# Computational notebook: a nanobody against an ArsR family regulator from Bradyrhizobium

An arginine on one strand of the target was the most distinctive feature of this site. In the starting design, three binder side chains converged on it: a leucine packed against it, an aspartate formed a salt bridge with it, and a serine hydrogen-bonded to it.

The target was an ArsR family transcriptional regulator from Bradyrhizobium, and the sequence used may be only one domain of it. The binder was a nanobody, numbered here sequentially along the chain.

Target sequence: METERPLETIRQDIGRHEKRKPLFNQYHRQMLDPLRDRDWVSSSKLPDHPGTTLALLRNGWMERRSTGEGVEYRMTEAGLTELSRPR

Starting binder sequence: QVQLQESGGGLVQAGGSLRLSCAVSGSISRIYLMDWYRQAPGKQRELVASLLDDDLKNYADSVKGRFTITRDNAKNTVYLQMNSLKPEDTAVYYCHAMATLRSNPSGWYDYWGQGTQVTVSS

Predicted starting complex, target first:
Amino acid sequence: METERPLETIRQDIGRHEKRKPLFNQYHRQMLDPLRDRDWVSSSKLPDHPGTTLALLRNGWMERRSTGEGVEYRMTEAGLTELSRPR
Amino acid sequence: QVQLQESGGGLVQAGGSLRLSCAVSGSISRIYLMDWYRQAPGKQRELVASLLDDDLKNYADSVKGRFTITRDNAKNTVYLQMNSLKPEDTAVYYCHAMATLRSNPSGWYDYWGQGTQVTVSS
Repeated sequence: METERPLETIRQDIGRHEKRKPLFNQYHRQMLDPLRDRDWVSSSKLPDHPGTTLALLRNGWMERRSTGEGVEYRMTEAGLTELSRPR
Repeated sequence: QVQLQESGGGLVQAGGSLRLSCAVSGSISRIYLMDWYRQAPGKQRELVASLLDDDLKNYADSVKGRFTITRDNAKNTVYLQMNSLKPEDTAVYYCHAMATLRSNPSGWYDYWGQGTQVTVSS
């Protein structure tokens, strides 16, 4: 079932990733576990693991916001749901 | 060091189009995502469009169907095609990237451009 997300050219990919989810794994868990309170944190408080950070954003388990001159991150409700599943 | 430089802003009539560009230069190891944000006077900077990795695009609801983000990997440049512009789209548009440096490929930072003004007249 690896139908890749259709990377269409420009307008075909409007505004929502959907998808098939990759498996939630120990690296995702390790990054999200400290973020359980769902507070917004700056990028300086995230581990130096950019591939995992991108995966969390891509899968909708982490989200971002602007703070005027910076970017903050937090776990989404979907991420909390995954983190709460039995191992 | 890393620089993001926006261009393509200007004055345009409502209903018109503009294409913004953001060129990334410097000692980049990898760009993990690129975004466009905008800030109207007196308002908070808001996310407009994101290009995550090579192929996943997200848009703010207010611009869906009108704006398109694309990337030219050969030029390390991201574009924002803005169609059917409205006066409410008037803002300074900022490019943002999440990227790693060649000197520290495991660490990453958020980088910002200086912004380009878009003014949509009625």

That arginine was the target's R64, held by the binder's L33, D35 and S50. Nearby, a helical patch around the target's P50, L54 and R58 met the binder's Y32, L52, D53 and L56. The binder's third loop supplied W108, which packed on the target's S43, L46, P50 and Y73, and D110, which hydrogen-bonded to S43 and Y73. Framework residues Y37, R45 and W112 covered the target's S66, G68, G70 and V71.

Structures and outcomes alike were computed, not measured: a model's judgement of the interface, rather than a laboratory assay, decided how each design was labelled.

## 1. R30K + Y32R + M98V

In this binder, R30K + Y32R + M98V was predicted to reduce binding by a large margin, so the starting design remained the best design so far. Y32 in the first loop had packed on the target's P50 and L54, and M98 in the third loop on P50 and T53. R30 had no steady contact. The model could not place the altered binder reliably, so the new side chains' roles are unknown. Replacing an aromatic ring with a charged chain beside P50 and L54 may have contributed, but the three substitutions were not separated.

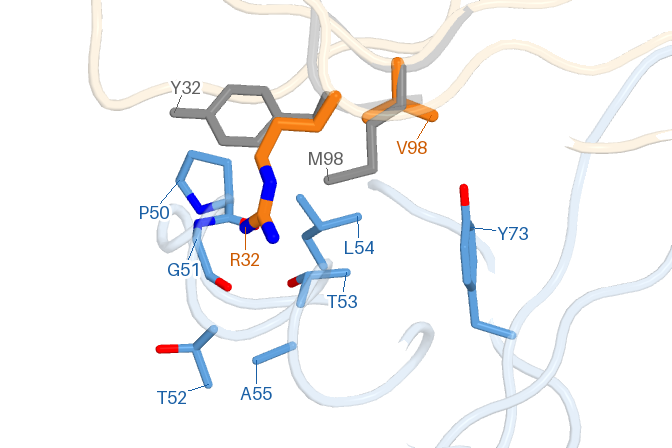
Y32R and M98V laid onto the earlier design's pose, with the old side chains gray, the new ones orange and the target's residues, including P50, T53 and L54, blue. Here and below, any dashes link polar atoms that lie close in one sampled model; the text goes by what most predictions agree on, which may be fewer bonds.

## 2. D35T

According to the prediction, D35T made the binder much worse at holding the target, and it was not kept. D35, in the first loop, had formed a salt bridge with the target's R64. Threonine is polar but uncharged, so it could not replace that bridge. Loss of the charge pairing is the likely reason, though no dependable pose emerged to show what T35 did instead.

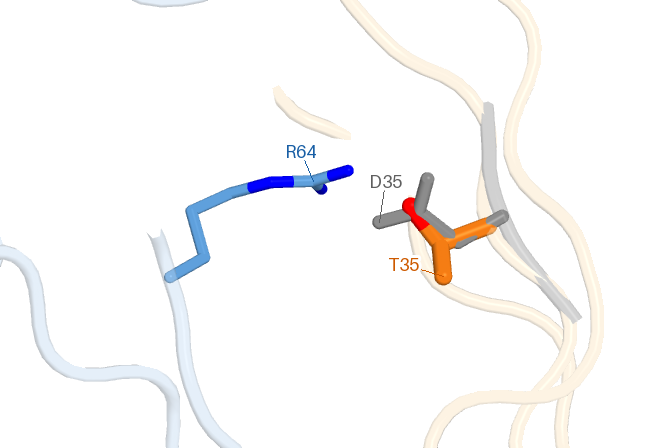
D35T laid onto the earlier design's pose, beside the target's R64.

## 3. D35L

For binding to the target, D35L was predicted to be harmful, again by a large margin, and the best design so far stood. The starting contact was the same salt bridge from D35 to the target's R64. Leucine is greasy and carries no charge, so it too would have left the arginine without its acidic partner. That is an inference from chemistry, since the position of L35 could not be trusted.

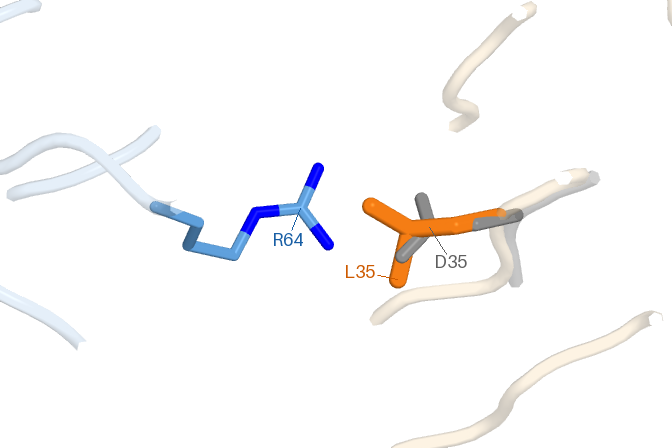
D35L laid onto the earlier design's pose, beside the target's R64.

## 4. L33E

With L33E engineered into this binder, the target was predicted to find it a much looser partner. The substitution was dropped. L33 had packed on the target's R64, next to the salt bridge from D35. A glutamate might have seemed a natural match for an arginine, yet the prediction went firmly the other way. The contacts do not explain why, because the model gave no firm placement for E33.

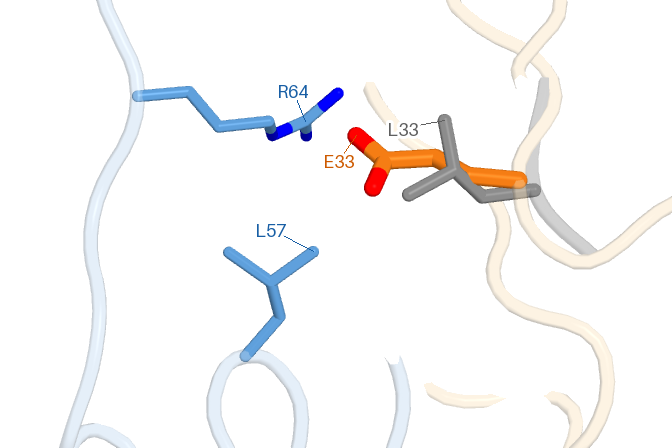
L33E laid onto the earlier design's pose, near the target's L57 and R64.

## 5. D110Y

The model suggested that D110Y hinders recognition of the target, a plain loss, and D110 stayed. This third-loop aspartate had hydrogen-bonded to the target's S43 and Y73 and packed on V71. Tyrosine is much bulkier and lacks the negative charge, so it may have been a poor fit for a spot occupied by a small acid. Its own contacts remained uncertain.

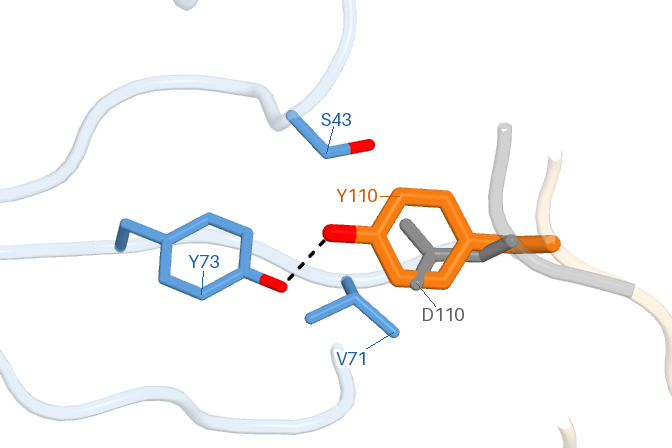
D110Y near the target's S43, V71 and Y73.

## 6. D35Q + L52G + K57M

The predicted binding outcome for D35Q + L52G + K57M, with the best design so far as the point of comparison, was a large loss. None of the three was carried forward. D35 had bridged to the target's R64, L52 in the second loop had packed on L54 and R58, and K57 had packed on D13. Glutamine has no charge to offer R64, and glycine has no side chain with which to cover L54. Either change could have hurt, but the design cannot apportion the blame, and its pose was unreliable.

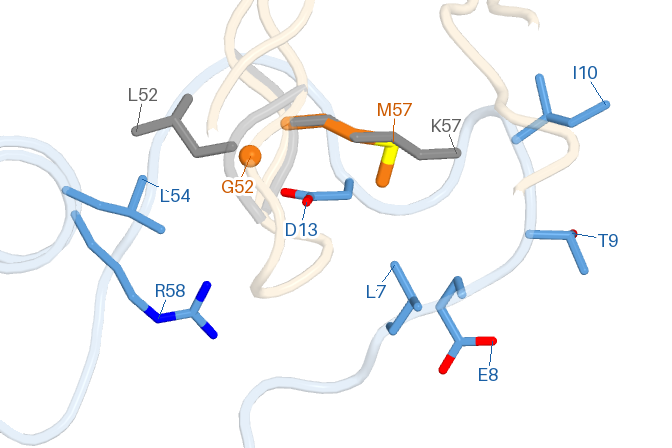
L52G and K57M laid onto the earlier design's pose, with the target's D13, L54 and R58 among the residues drawn.

## 7. Y32R + L56S + G107Q

In this binder, Y32R + L56S + G107Q was predicted to reduce binding strongly, and the starting design was retained. Y32 had packed on the target's P50 and L54, L56 on R58, while G107 had only grazed D48. Arginine gave up the aromatic ring, and serine is smaller and more polar than leucine, so less packing is a reasonable inference. Without a credible pose, the three effects could not be told apart.

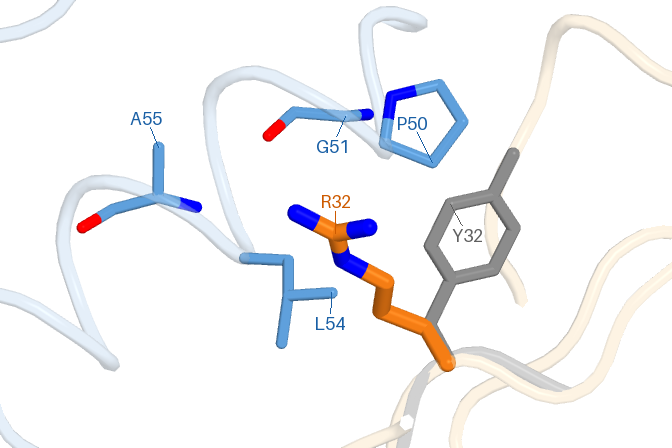
Y32R laid onto the earlier design's pose, near the target's P50, G51, L54 and A55.

## 8. L52P

According to the prediction, L52P made the binder much worse at holding the target, so L52 remained. The leucine had packed on the target's L54 and R58 from the second loop. Proline's side chain is smaller and may cover those residues less well. The model did not settle on a trustworthy arrangement, so this rests on size alone.

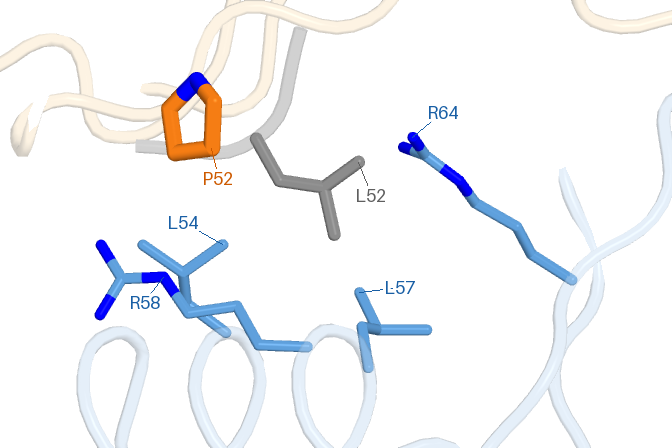
L52P near the target's L54, L57, R58 and R64.

## 9. Y32D

For binding to the target, Y32D was predicted to be harmful by a wide margin, and it was set aside. Y32 had laid its aromatic side chain against the target's P50 and L54. Aspartate is small and negatively charged, a poor substitute on a largely nonpolar surface. As the only substitution in this design, it tied the predicted loss to position 32, although D32's contacts could not be resolved.

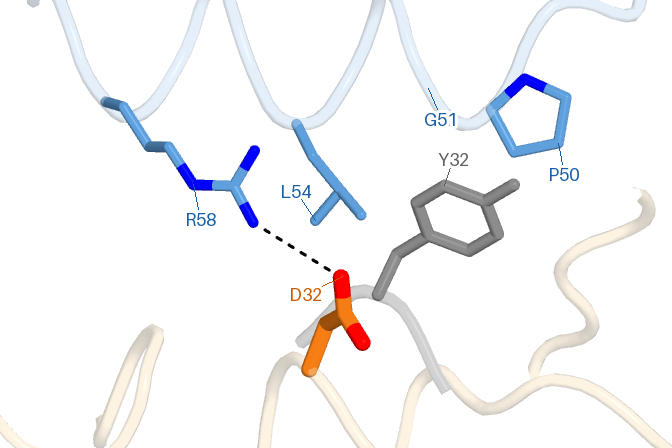
Y32D near the target's P50, G51, L54 and R58.

## 10. L52Y + N58E + S106T

With L52Y + N58E + S106T engineered into this binder, the target was predicted to find it a tighter partner. This was a plain gain, and all three substitutions were carried forward. Y52 kept the packing on the target's L54 and R58 and added L57, consistent with a larger aromatic side chain covering more surface. E58, like N58, made no steady contact, and T106 touched D48, H49 and P50 as lightly as S106 had. The added packing is suggestive, but no single substitution can claim the gain.

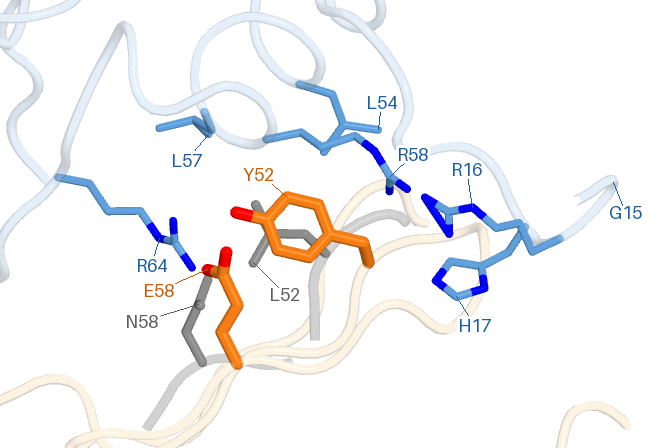
L52Y and N58E, with the target's L54, L57, R58 and R64 among the residues drawn.

## 11. Y32L + S50K + D53E

The model suggested that Y32L + S50K + D53E strongly hinders recognition of the target, and the best design so far kept its Y52, E58 and T106. Y32 had packed on the target's P50 and L54, S50 had hydrogen-bonded to R64, and D53 had lightly met L54. Lysine would bring a second positive charge close to R64, which may have been unfavorable. The combination hides each share of the loss, and the new contacts could not be determined.

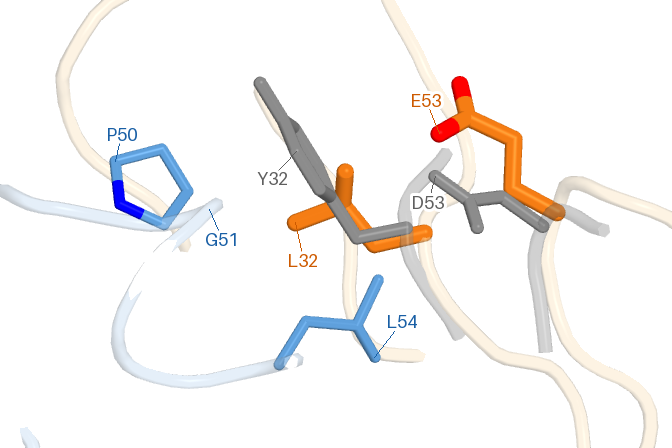
Y32L and D53E near the target's P50, G51 and L54.

## 12. Y32F + T106P + W108R

The predicted binding outcome for Y32F + T106P + W108R, with the best design so far as the point of comparison, was a plain loss. F32 still packed on the target's P50 and L54 and also met G51, while P106 packed on D48. W108 had packed on S43, L46, P50, T53 and Y73 and hydrogen-bonded to the backbone of P47; R108 held none of these steadily. M98 moved from P50 and T53 to L54, Y109 gained P50, and Y52 lost L57. Losing the broad aromatic surface at 108 is a plausible cause, but this design did not isolate it. All three earlier residues were restored.

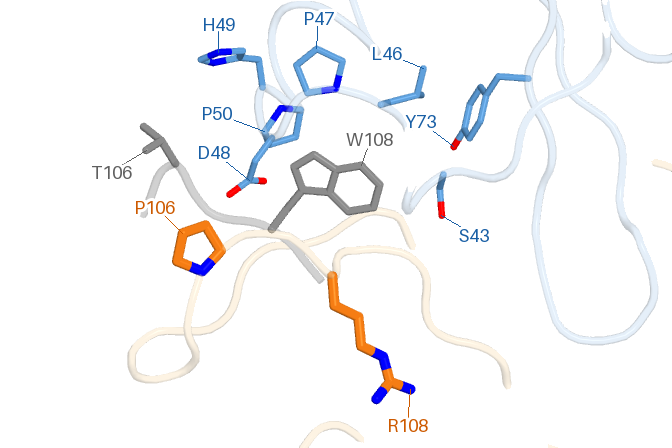
Y32F + T106P + W108R, showing the changes at 106 and 108 near the target's S43, L46, D48, P50 and Y73.

## 13. G107R

In this binder, G107R was predicted to improve binding, a plain gain, and R107 joined the best design so far. G107 had barely met the target's D48. R107 formed a salt bridge with D48, packed on it, and hydrogen-bonded to the backbone of S43 and L46. The binder's pose also shifted. A positive charge facing an acidic residue offers a simple explanation, and here the gain belonged to one substitution.

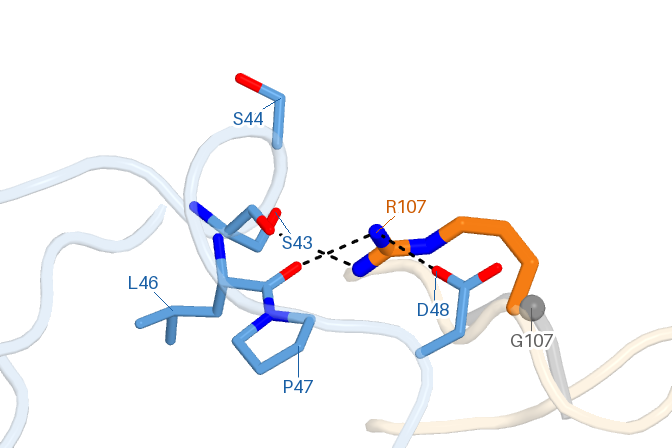
G107R near the target's S43, S44, L46, P47 and D48.

## 14. L33E

According to the prediction, L33E made the binder much worse at holding the target, now tested with R107 and the other retained substitutions in place. L33 was therefore kept. It had still been packing on the target's R64. With D35 already supplying an acid there, position 33 may favor a greasy neighbor over a second negative charge. That remains tentative, because E33 again lacked a dependable pose.

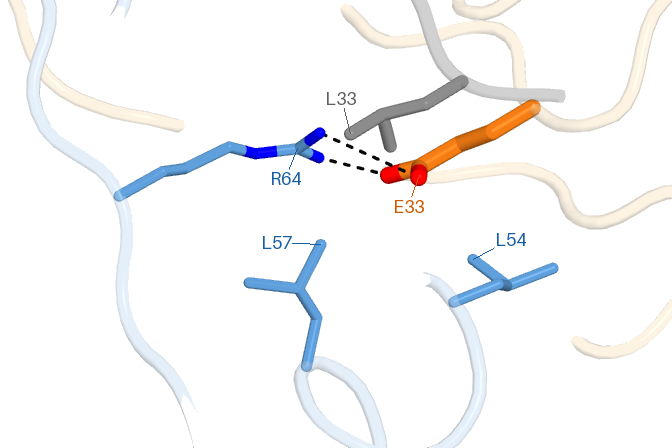
L33E near the target's L54, L57 and R64.

## 15. L33D + S50T + D55N

For binding to the target, L33D + S50T + D55N was predicted to be harmful, with a large drop, and nothing was carried forward. L33 had packed on the target's R64 and S50 had hydrogen-bonded to it, while D55 had made no steady contact. Aspartate is shorter and more polar than leucine, so lost packing at 33 may have mattered. The pose was too uncertain to separate that from the other two changes.

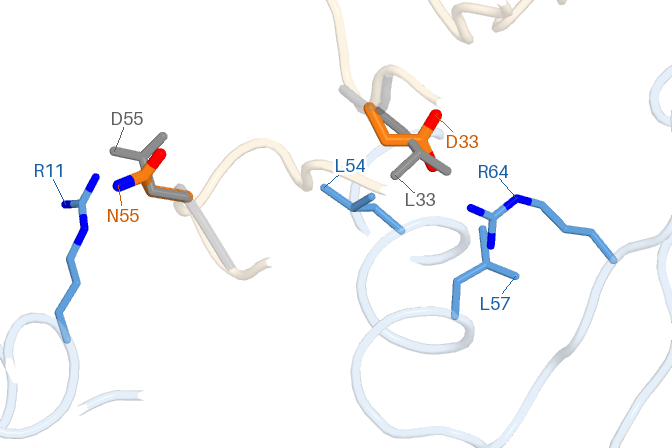
L33D and D55N laid onto the earlier design's pose, near the target's R11, L54, L57 and R64.

## 16. R107F

With R107F engineered into this binder, the target was predicted to find it a much looser partner, so R107 stayed. F107 still packed on the target's D48, but the salt bridge to D48 and the hydrogen bonds to the backbone of S43 and L46 were gone. Phenylalanine has no charge with which to replace them. Elsewhere, D53 lost its packing on L54, L56 its packing on R58, and W108 its hydrogen bond to the backbone of P47.

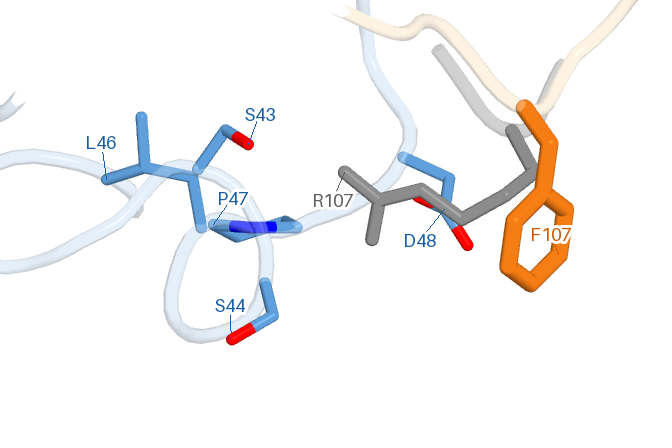
R107F near the target's S43, S44, L46, P47 and D48.

## 17. W108H

The model suggested that W108H strongly hinders recognition of the target, and the tryptophan was retained. W108 had packed on the target's S43, L46, P50, T53 and Y73 and hydrogen-bonded to the backbone of P47. H108 kept only the packing on P50, though it gained hydrogen bonds to D48 through both its side chain and its own backbone. Those polar contacts apparently did not make up for the smaller ring's lost coverage. T100 also lost P50, D110 its hydrogen bond to Y73, and W112 its packing on G70.

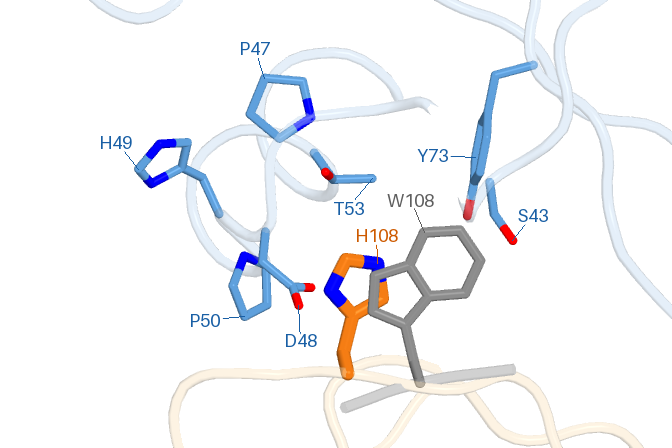
W108H near the target's S43, P47, D48, H49, P50, T53 and Y73.

## 18. D54E

The predicted binding outcome for D54E, with the best design so far as the point of comparison, was a plain gain, and E54 was kept. D54 had packed on the target's R58 and formed a salt bridge with it; E54 made no steady contact. The pose shifted, D53 took up the salt bridge with R58 while losing its packing on L54, and Y52 gained a hydrogen bond to R64. The longer acid may have favored this rearrangement, with the benefit coming through its neighbors rather than its own contacts.

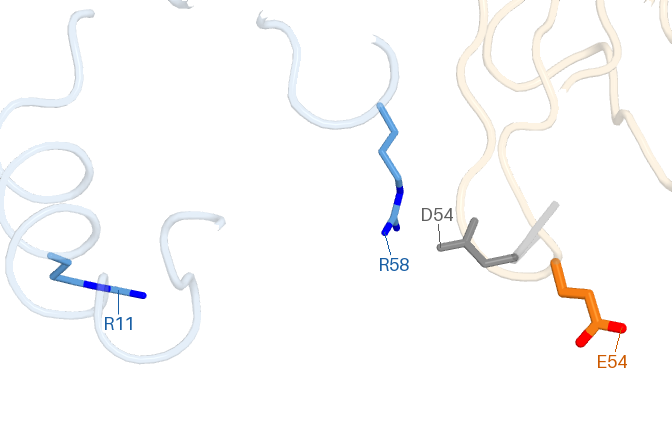
D54E near the target's R11 and R58.

## The overall best design

The last design was the overall best, combining L52Y, D54E, N58E, S106T and G107R. It was predicted to bind far better than the starting design, with a confidently modelled interface. Whether it binds in reality is unknown.

Final binder sequence: QVQLQESGGGLVQAGGSLRLSCAVSGSISRIYLMDWYRQAPGKQRELVASLYDEDLKEYADSVKGRFTITRDNAKNTVYLQMNSLKPEDTAVYYCHAMATLRSNPTRWYDYWGQGTQVTVSS

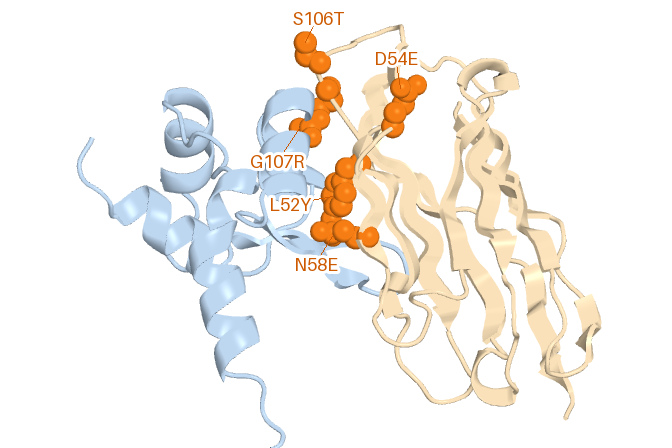
The whole final complex, with the target pale blue, the binder pale orange and the side chains that differ from the start as orange spheres.

## What this target wants from a binder

The predictions favor an acid facing the target's R64, with a greasy neighbor beside it. D35 filled the first role: threonine and leucine each failed alone, and glutamine failed in a combination. L33 filled the second: glutamate failed twice alone, and aspartate failed in a combination. S50 also hydrogen-bonded to R64, but lysine and threonine were tried there only alongside other changes, so its needs are less certain.

Over the target's P50, L54, L57 and R58, the predictions favor broad, largely aromatic coverage. Y32 is best left aromatic. Aspartate was harmful there by itself, and arginine and leucine appeared only in losing combinations; phenylalanine kept the main contacts, but its own effect was never isolated. At 52, tyrosine looks promising though unproven alone, while proline was clearly unfavorable. An acid should remain available for R58, a role D53 filled in the final design with glutamate at 54.

Around the target's S43, L46 and D48, the favored pair is a positively charged arginine at 107 and a broad tryptophan at 108. Phenylalanine at 107 and histidine at 108 each cost a great deal in the predictions, even though both still touched the target. D110 is best kept as a small acid near S43 and Y73, since tyrosine there was unfavorable.

The framework contacts from Y37, R45 and W112 persisted in the final design but were never varied, so their importance remains untested. The broader caution is to avoid giving up charge pairing at R64 or D48, or aromatic coverage around P50, merely to gain a different contact.